Changing a Small Helical Binder Against RecX, One Variant at a Time

The target is the bacterial regulatory protein RecX.

Target sequence: MQPFRNHISKEKAIPKIRHYCAYQERTHQEVKEKLYGFGLRKDDVEEILSGLIEEDYLNEERFACQFAGGKFRLKKWGRVKIMHELKQKGVSSYNLKKALTSIDEDDYAATLQKLAIDKWDSLKGEQYLNRQAKAISYLLQKGYELPLAQKAVKGCREGNDPVND

Starting design, a 64-residue minibinder and the first reference: DEEDEEDEEDEELREQLKLILKQLAKHFDPELIKAIFSAANDKQKKILKEAAKENYPEIYKVIQ

Folding the sequences together gives this model.
């Protein structure tokens, strides 16, 4: 397959990339890759990227915060997994920290507790040590921090309902 | 959607298990490591061993 179609001039690329950014939030890396896909050279890519940021077509903090909130609310991901995915997308350390701290701590704790209770209950009948290991592993796979996952499962183990707050 | 494809789930599982190993290395607890490995299914055990052998020798020694 042709590696890419004929290059698009800088002037023709600008309205296309503006549409691309307006359609949904993008990372800086995603926009750069799109512009390089048009056949543009580095200097033009950097200039267009700077313009997109100045014009607020592109805001990586906004992307990162929306990504983190969406994954937490819709997929119940913990911060470890959210952080990993944002790093894979090339999000800066600064914007990553902003995104992780934007998740409400009380909502985070409540979601973790509910996942722990639900998983623990689903493992009724398993031998105790196996049940505990499976519950912790599940929470780690969802991306929750090990100390928090251990604490949440310990609460279920002791026969007390974890606090819902 | 990526939830519907087996190959994408395998890659996601591998990444998840590598993240777990990173946390287990950070909060090193041999009893917990043994318990998690013992409770894992065969696919998970294979991935955990391979990743630990390459990147977390202290964990690999615990799970053989």
């Amino acid at each position: 397959m042709q590696p890419f179609r004929n290059h698009i001039s800088k002037e023709k690329a600008i309205p296309k990339i503006r549409h691309y950014c307006a359609y949904q939030e993008r990372t800086h890396q995603e926009v750069k890759e799109k512009l390089y896909g048009f056949g543009l050279r580095k200097d033009d890519v950097e200039e267009i990227l700077s313009g997109l940021i100045e014009e607020d077509y592109l805001n990586e903090e906004r992307f990162a915060c929306q990504f983190a909130g969406g994954k937490f609310r819709l997929k119940k991901w913990g911060r470890v997994k959210i952080m990993h995915e944002l790093k894979q997308k090339g999000v800066s350390s600064y914007n990553l920290k902003k995104a992780l701290t934007s998740i409400d701590e009380d909502d985070y704790a409540a979601t973790l507790q509910k996942l722990a209770i639900d998983k623990w209950d689903s493992l009724k009948g398993e031998q105790y040590l196996n049940r505990q290991a499976k519950a912790i592993s599940y929470l780690l796979q969802k991306g929750y921090e090990l100390p928090l996952a251990q604490k949440a499962v310990k609460g279920c183990r002791e026969g007390n309902d974890p606090v819902n707050d | 959607d990526e939830e519907d494809e087996e190959d994408e789930e395998d890659e996601e599982l591998r990444e998840q298990l590598k993240l777990i190993l990173k946390q287990l290395a950070k909060h090193f607890d041999p009893e917990l490591i043994k318990a998690i490995f013992s409770a894992a299914n065969d696919k998970q055990k294979k991935i955990l061993k391979e990743a630990a052998k390459e990147n977390y020798p202290e964990i690999y020694k615990v799970i053989q």

Every structure and every binding effect described here was computed, not measured in a laboratory.

1. The first variant carried one change, Gln23Glu, in helix 1 of the binder. In the reference, the Gln23 side chain hydrogen-bonded to the backbone of the target's Tyr144 and Leu146 and lay against Glu145 and Leu146. The Gln23Glu variant was predicted to bind the target far less tightly than the reference, so the starting design stayed in place. The model gave no placement reliable enough to read contacts from. The swap adds a negative charge close to the target's Glu145, which may have counted against it, but the contacts cannot settle the matter.

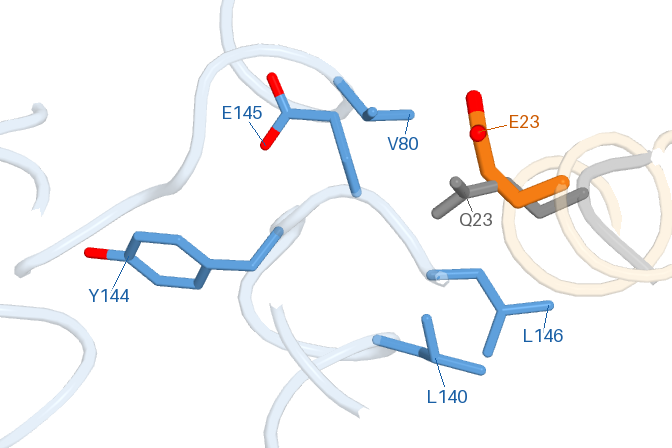
Close-up of Gln23Glu, with the variant laid onto the earlier design's pose: old side chain gray, new one orange, and target residues Val80, Leu140, Tyr144, Glu145 and Leu146 blue. Only one of the repeated predictions is pictured each time, with dashes for its possible hydrogen bonds; some don't hold up in repeat predictions, and the text doesn't count them.

2. Next came Gln16Gly, also in helix 1. Gln16 packed against the target's Gln141, and the change removed its whole side chain. With Gln16Gly in place, predicted binding to the target was stronger than for the reference, and this variant became the new reference. Gly16 kept only a slight touch on Gln141. Nearby, Ile20 now reached Ser137 and Gln23 reached Leu140, while Gln23 gave up its hydrogen bond to the Tyr144 backbone and its packing on Glu145 and Leu146. Its hydrogen bond to the Leu146 backbone remained. A likely reason is that losing a bulky side chain let helix 1 settle differently on the target.

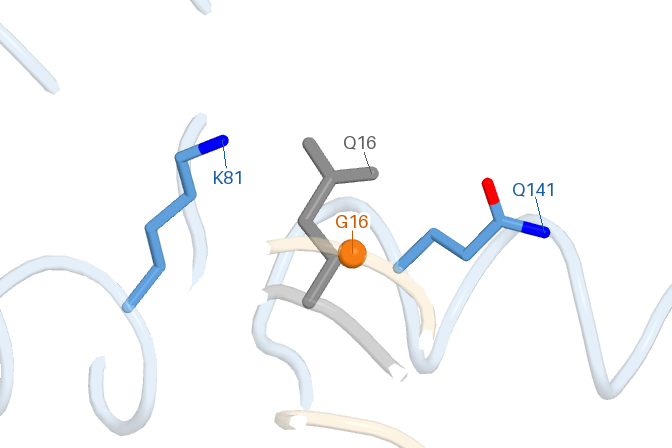
Close-up of Gln16Gly with target residues Lys81 and Gln141.

3. The third variant moved to helix 2 with Ala39Ser. Ala39 made only light contact with the target's Asn130, Ala133 and Lys134. Once Ala39Ser was introduced, the predicted interaction between this binder and the target weakened greatly, and the reference was kept. The binder shifted in the model, and Ser39 ended up beside Glu145, with its side chain hydrogen-bonded to the backbone of Leu146. The new hydrogen bond evidently did not make up for the move. Perhaps the polar hydroxyl suited the original spot less well than alanine's plain methyl group.

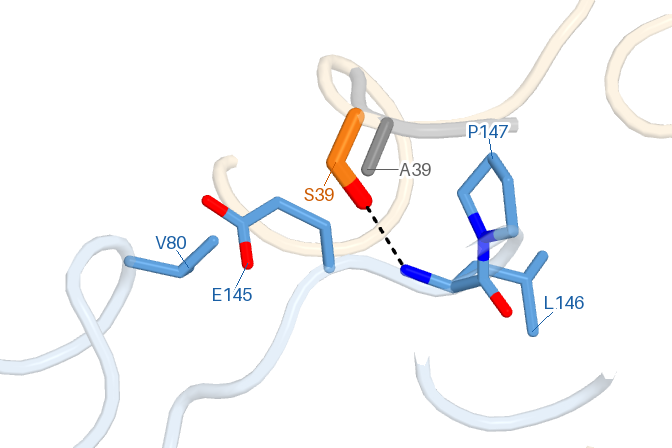
Close-up of Ala39Ser, with the old binder laid onto the new pose, and target residues Val80, Glu145, Leu146 and Pro147.

4. Gln23Glu was then tried again, this time on the reference carrying Gly16. Here Gln23 packed on the target's Leu140 and hydrogen-bonded to the backbone of Leu146. From what the model said, Gln23Glu likely had no real effect on binding, and the reference did not change. Glu23 kept both of those contacts and added packing on Val80 and Glu145. The same change had looked very different with Gln16 present, so its predicted effect depended on the surrounding sequence. Glutamate is about the size of glutamine and can also hydrogen-bond, which may be why it was tolerated here.

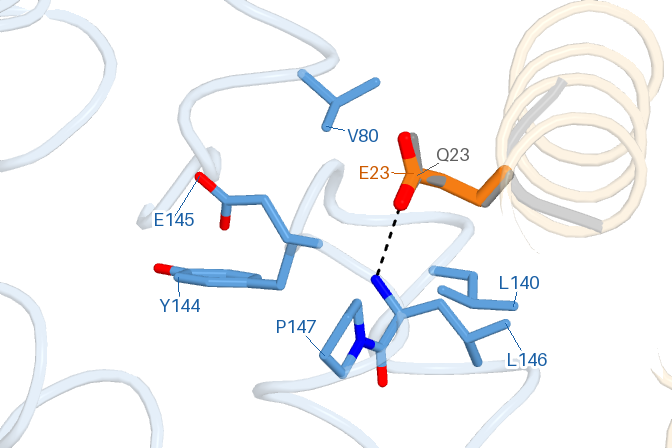
Close-up of Gln23Glu with target residues Val80, Leu140, Tyr144, Glu145, Leu146 and Pro147.

5. Three changes in helix 1 came together: Glu5Asp + Leu17Glu + His27Trp. Glu5 had no steady contact with the target, Leu17 only grazed Gln141, and His27 packed on Leu146 and Pro147. The triple variant was predicted to bind the target about as well as the reference, which therefore stayed. Trp27 packed on the same two residues, while Asp5 and Glu17 made no steady contact. One aromatic ring standing in for another probably preserved the packing at position 27, though the three effects could not be separated.

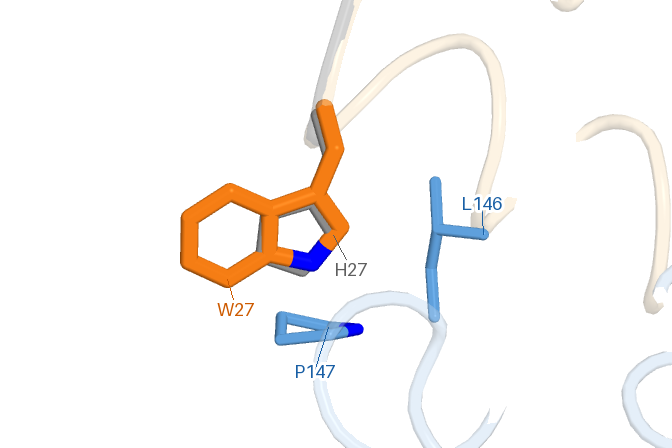
Close-up of His27Trp with target residues Leu146 and Pro147.

6. The next variant was Asp1Gln + Glu12Tyr + Gln23Phe. Asp1, in the loop before helix 1, touched nothing on the target. Glu12 formed a salt bridge with the target's Lys81, and Gln23 held its place against Leu140 and the Leu146 backbone. With these three changes in place, predicted binding was far weaker than for the reference, which was retained. No dependable pose came out, so there were no new contacts to read. The set removed both a charge partner for Lys81 and a hydrogen-bonding side chain at position 23, and either loss could have contributed.

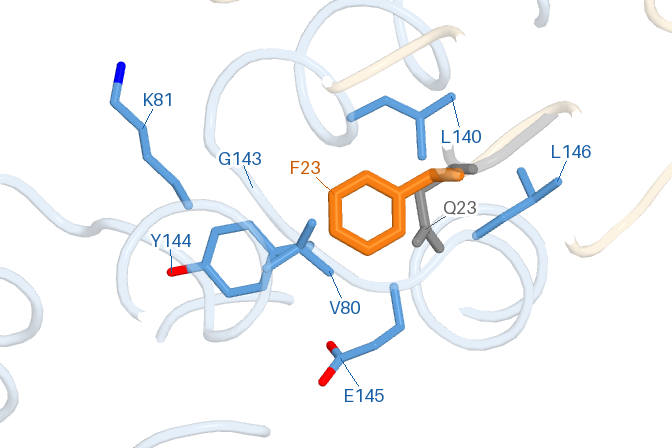
Close-up of Gln23Phe, with the variant laid onto the earlier design's pose, and target residues Val80, Lys81, Leu140, Gly143, Tyr144, Glu145 and Leu146.

7. Glu2Asp + Asp4Ala + Ile20Lys followed. Glu2 and Asp4 lay away from the target, while Ile20 packed on Ser137, Leu140 and Gln141. Once these changes were introduced, the predicted interaction weakened, and the reference stood. Lys20 still packed on all three residues and gained a hydrogen bond to Ser137. Elsewhere, Gln23 reached Val80, Leu24 reached Leu140 and Ile36 reached Ala133. More contacts did not mean a better prediction. A charged side chain is a poor match for the greasy surface of Leu140, which may explain the loss, although the variant did not isolate position 20.

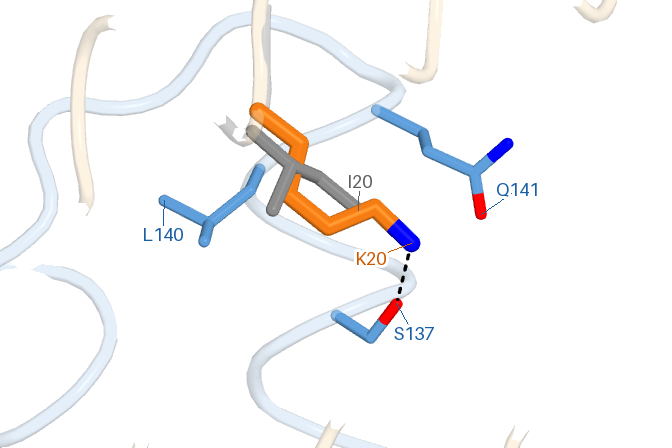
Close-up of Ile20Lys with target residues Ser137, Leu140 and Gln141.

8. Glu50Lys changed a residue in helix 3, which had no steady contact with the target. From what the model said, Glu50Lys likely had no noticeable effect on binding, and the reference carried on. Lys50 made no steady contact either. Even a full reversal of charge seems to have mattered little this far from the interface.

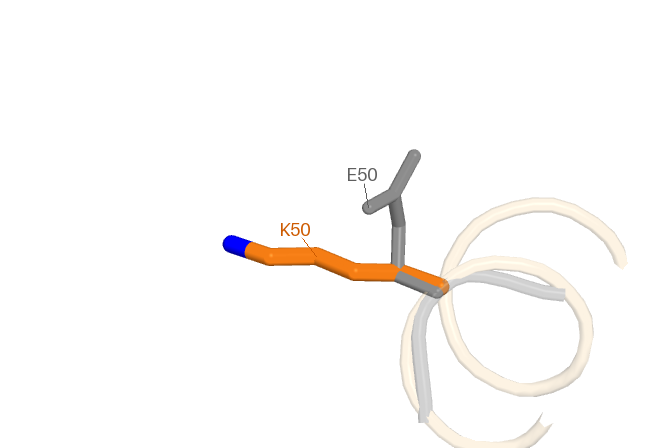
Close-up of Glu50Lys, where no target residue is close enough to be drawn.

9. Position 23 came up again with Gln23Met. As before, the reference glutamine packed on Leu140 and hydrogen-bonded to the backbone of Leu146. The Gln23Met variant was predicted to bind the target far less tightly than the reference, so nothing was carried forward. The model offered no trustworthy placement. Methionine is similar in length but nonpolar, and it probably could not replace the hydrogen bond.

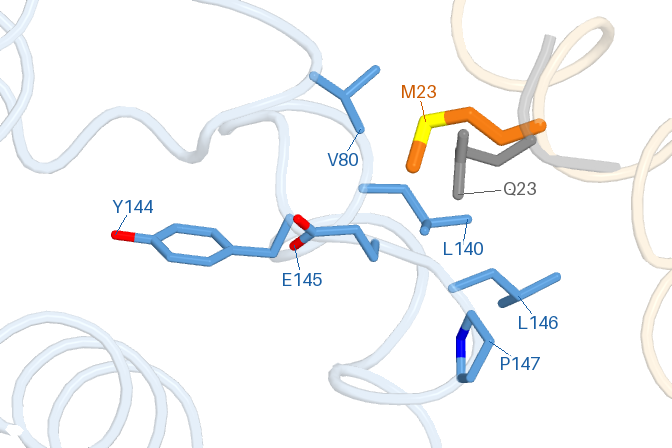
Close-up of Gln23Met with target residues Val80, Leu140, Tyr144, Glu145, Leu146 and Pro147.

10. Then came Asp1Phe + Glu15Ser + Leu32Met. Asp1 was free of the target, Glu15 in helix 1 sat near the like-charged Glu85, and Leu32 in helix 2 packed on Leu146. With the three changes in place, predicted binding was about the same as for the reference, which was kept. Met32 packed on Ile136 and Gln150 instead, Phe1 and Ser15 made no steady contact, and Gln23 gained packing on Glu145. Methionine is also hydrophobic, so it could plausibly fill leucine's role by leaning on different neighbors.

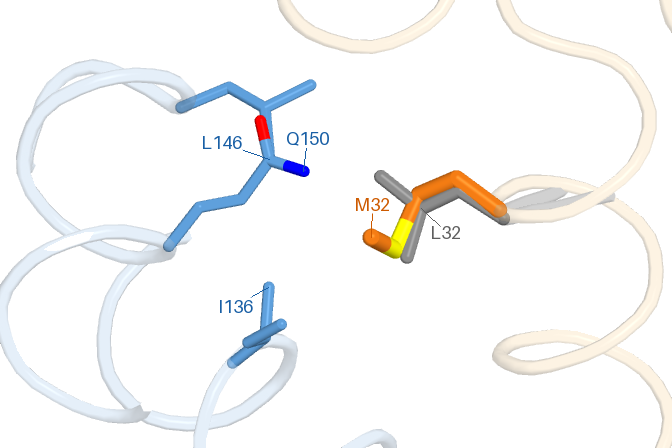
Close-up of Leu32Met with target residues Ile136, Leu146 and Gln150.

11. Ala39Gly returned to helix 2, where Ala39 lightly touched Asn130, Ala133 and Lys134. Once Ala39Gly was introduced, the predicted interaction between this binder and the target weakened, and the reference remained. Gly39 kept faint contact with Asn130 and Lys134 but lost Ala133, while Gln23 gained packing on Glu145 and Leu146. The missing methyl group is the likeliest cause: a small contact, but apparently a useful one.

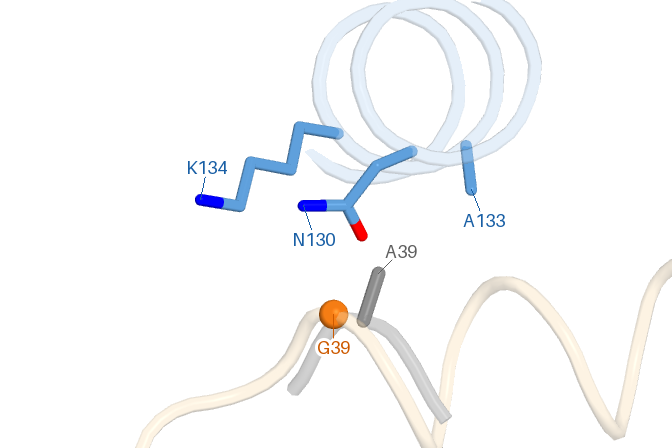
Close-up of Ala39Gly with target residues Asn130, Ala133 and Lys134.

12. Gln23Leu put a branched, nonpolar side chain where glutamine packed on Leu140 and bonded to the Leu146 backbone. From what the model said, Gln23Leu likely diminished binding by a large margin, and the reference was unchanged. Again there was no pose firm enough to interpret. Leucine cannot hydrogen-bond through its side chain, which probably explains the loss better than size does.

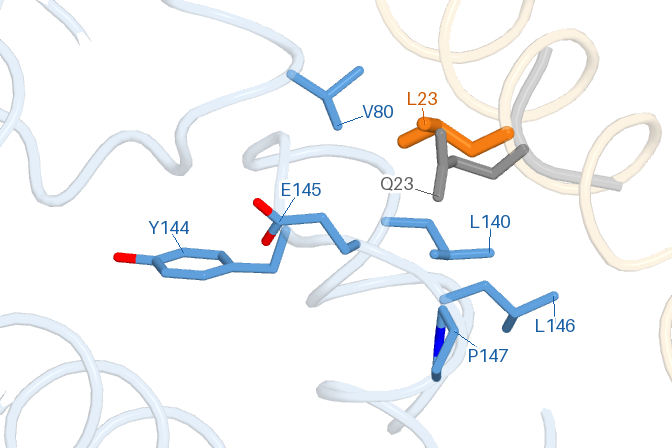
Close-up of Gln23Leu, with the variant laid onto the earlier design's pose, and target residues Val80, Leu140, Tyr144, Glu145, Leu146 and Pro147.

13. Leu19Arg changed a helix 1 residue that packed on the target's Lys81 and His84. The Leu19Arg variant was predicted to bind the target less tightly than the reference, which held its place. Arg19 still packed on both residues, and its side chain gained a hydrogen bond to the backbone of Gln141. Gln23 shifted as well, trading Leu140 for Glu145, Leu146 and the Tyr144 backbone. The probable cost was electrostatic, since arginine brought a positive charge close to that of Lys81.

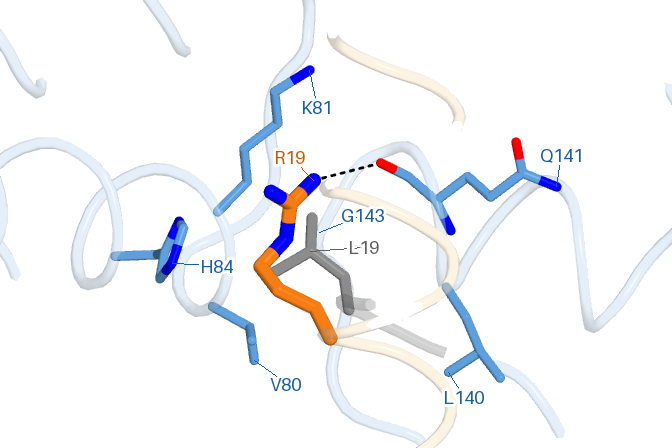
Close-up of Leu19Arg with target residues Val80, Lys81, His84, Leu140, Gln141 and Gly143.

14. Asp1Asn altered the loop residue at the start of the binder, which had no steady contact with the target. With Asp1Asn in place, predicted binding was about the same as for the reference, and the reference stayed. Asn1 made no steady contact either, so losing one negative charge there had little visible consequence.

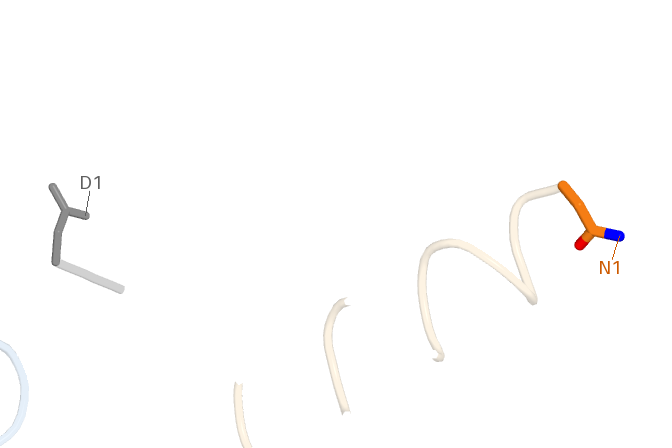
Close-up of Asp1Asn, with the old binder laid onto the new pose, where no target residue is close enough to be drawn.

15. His27Leu tested the residue that packed on Leu146 and Pro147. Once His27Leu was introduced, the predicted interaction weakened, and the reference was kept. Leu27 packed on the same two residues. Gln23 moved, losing Leu140 while gaining Val80, Glu145 and a hydrogen bond to the Tyr144 backbone. Since the direct partners were unchanged, the kind of contact may be what mattered: leucine has no flat aromatic ring to set against the proline.

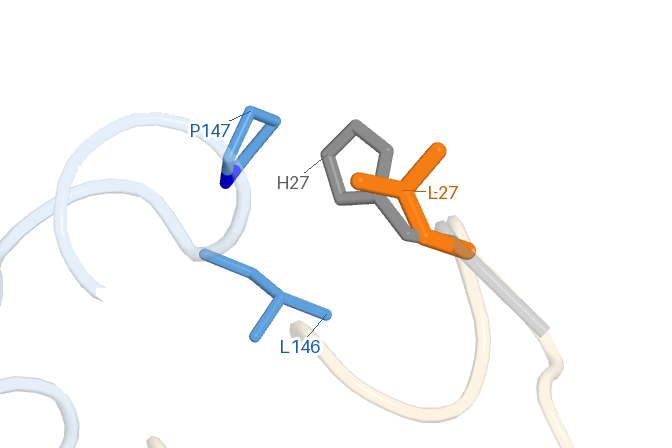
Close-up of His27Leu with target residues Leu146 and Pro147.

16. The next set was Glu5His + Glu15Val + Leu19Pro, all in helix 1. Glu5 was clear of the target, Glu15 sat near Glu85, and Leu19 packed on Lys81 and His84. From what the model said, the combination likely diminished binding, so the reference continued. The binder shifted. Pro19 packed on Val80 and His84, the backbone of Val15 hydrogen-bonded to His84, and His5 touched nothing. Ile20 lost Ser137, and Gln23 lost Leu140 while finding other partners. Proline tends to disrupt a helix, a plausible source of the shift, though the changes were not tested apart.

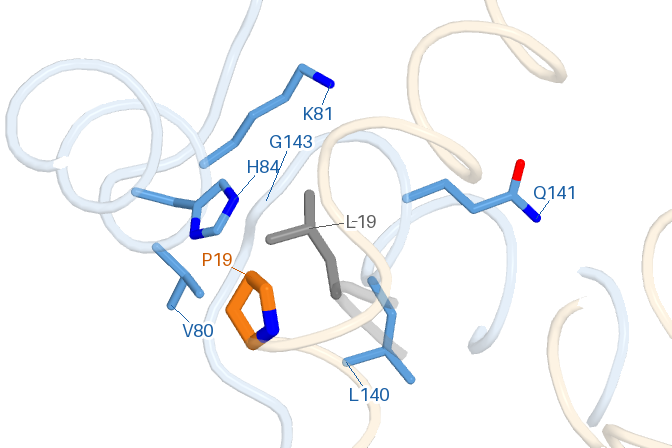
Close-up of Leu19Pro with target residues Val80, Lys81, His84, Leu140, Gln141 and Gly143.

17. Glu15Gln + Gly16Lys + Gln23Ala followed. Glu15 sat near Glu85, Gly16 barely met Gln141, and Gln23 packed on Leu140 and bonded to the Leu146 backbone. This variant was predicted to bind the target far less tightly than the reference, which remained. No reliable pose was available. Alanine is too short and nonpolar to replace glutamine's hydrogen bond, but the long lysine at position 16 may also have hurt, and the two cannot be told apart.

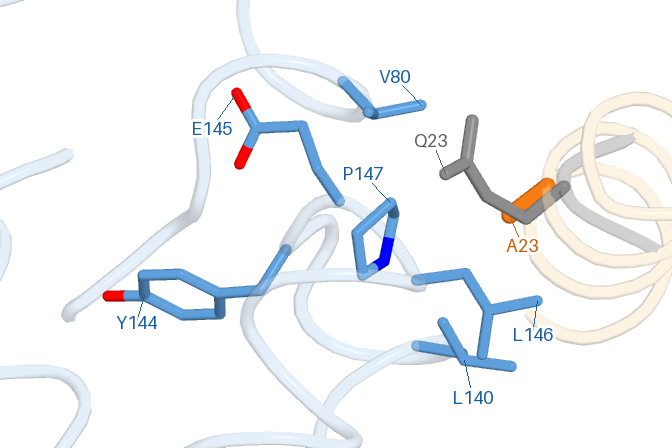
Close-up of Gln23Ala, with the variant laid onto the earlier design's pose, and target residues Val80, Leu140, Tyr144, Glu145, Leu146 and Pro147.

18. Asp4Tyr + Leu19Phe + Ala35Phe added three aromatic rings. Asp4 had no steady contact, Leu19 packed on Lys81 and His84, and Ala35 in helix 2 just brushed Ala133. With these changes in place, predicted binding was far weaker than for the reference, which was retained. The model settled on no dependable pose. Added bulk at the two contacting positions may have been hard to fit, but no single change can be blamed.

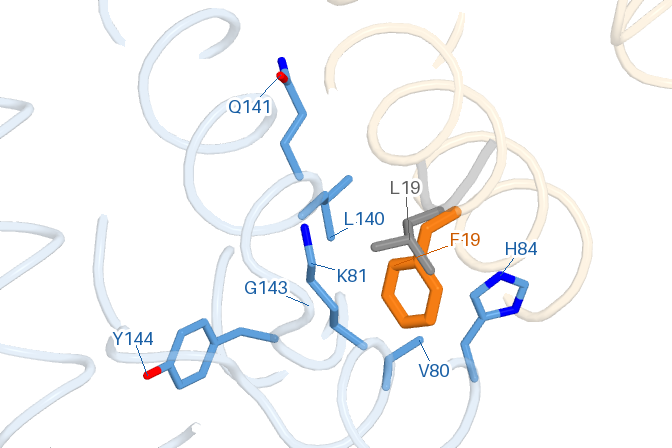
Close-up of Leu19Phe, with the variant laid onto the earlier design's pose, and target residues Val80, Lys81, His84, Leu140, Gln141, Gly143 and Tyr144.

19. Ile20Val + Gln23Glu + His27Tyr changed three contact residues of helix 1. Ile20 packed on Ser137, Leu140 and Gln141, Gln23 on Leu140 with its bond to the Leu146 backbone, and His27 on Leu146 and Pro147. Once the three were introduced, the predicted interaction between this binder and the target strengthened, and the variant became the reference. Val20 kept Leu140 and Gln141 but not Ser137. Glu23 kept its contacts and added Val80 and Glu145, and Tyr27 held the same two partners as histidine. Leu17 now packed on Gln141, and Ile36 on Ala133. Gln23Glu alone had been neutral in this background, so the gain probably needed one or both of the other changes.

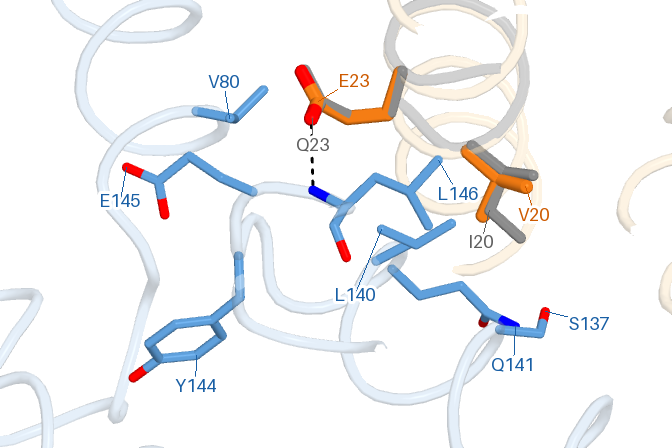
Close-up of Gln23Glu and Ile20Val with target residues Val80, Ser137, Leu140, Gln141, Tyr144, Glu145 and Leu146.

That last reference was the best design overall, predicted to bind far more tightly than the starting one. It differs by Gln16Gly, Ile20Val, Gln23Glu and His27Tyr.

Final design: DEEDEEDEEDEELREGLKLVLKELAKYFDPELIKAIFSAANDKQKKILKEAAKENYPEIYKVIQ

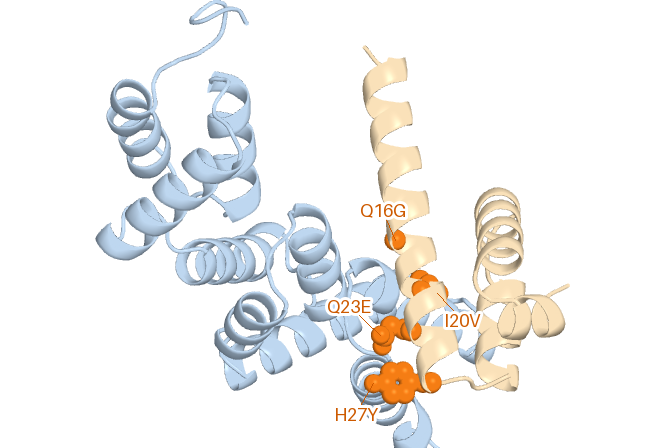
The whole final complex, with the target pale blue, the binder pale orange, and the side chains that differ from the start shown as orange spheres.

What, then, does this target want from a binder? The predictions favor a first helix that carries most of the interface. Position 23 asks for a polar side chain that can hydrogen-bond to the backbone of Leu146. Glutamine served, and so did glutamate once position 16 was glycine, whereas every nonpolar replacement went with a large predicted loss, two of them in combinations. Position 27 favors an aromatic ring against Leu146 and Pro147: leucine did worse, tryptophan held level in a set, and tyrosine belongs to the best design. Position 20 suits a branched hydrophobic residue over Leu140 and Gln141, with lysine doubtful.

Position 19 is best left as leucine beside Lys81 and His84. Arginine there was predicted to weaken binding, and proline and phenylalanine appeared only in sets that lost. Glycine is favored at position 16. In helix 2, position 39 wants alanine, since both glycine and serine did worse, while position 32 seems to accept either leucine or methionine.

The things to avoid are nonpolar side chains at position 23, extra positive charge near Lys81, and, more tentatively, added bulk where helix 1 or helix 2 lies close to the target. Changes at positions 1 and 50, away from the interface, offered little to gain. Counting contacts is a poor guide too, since several variants gained some and were still predicted to bind less well.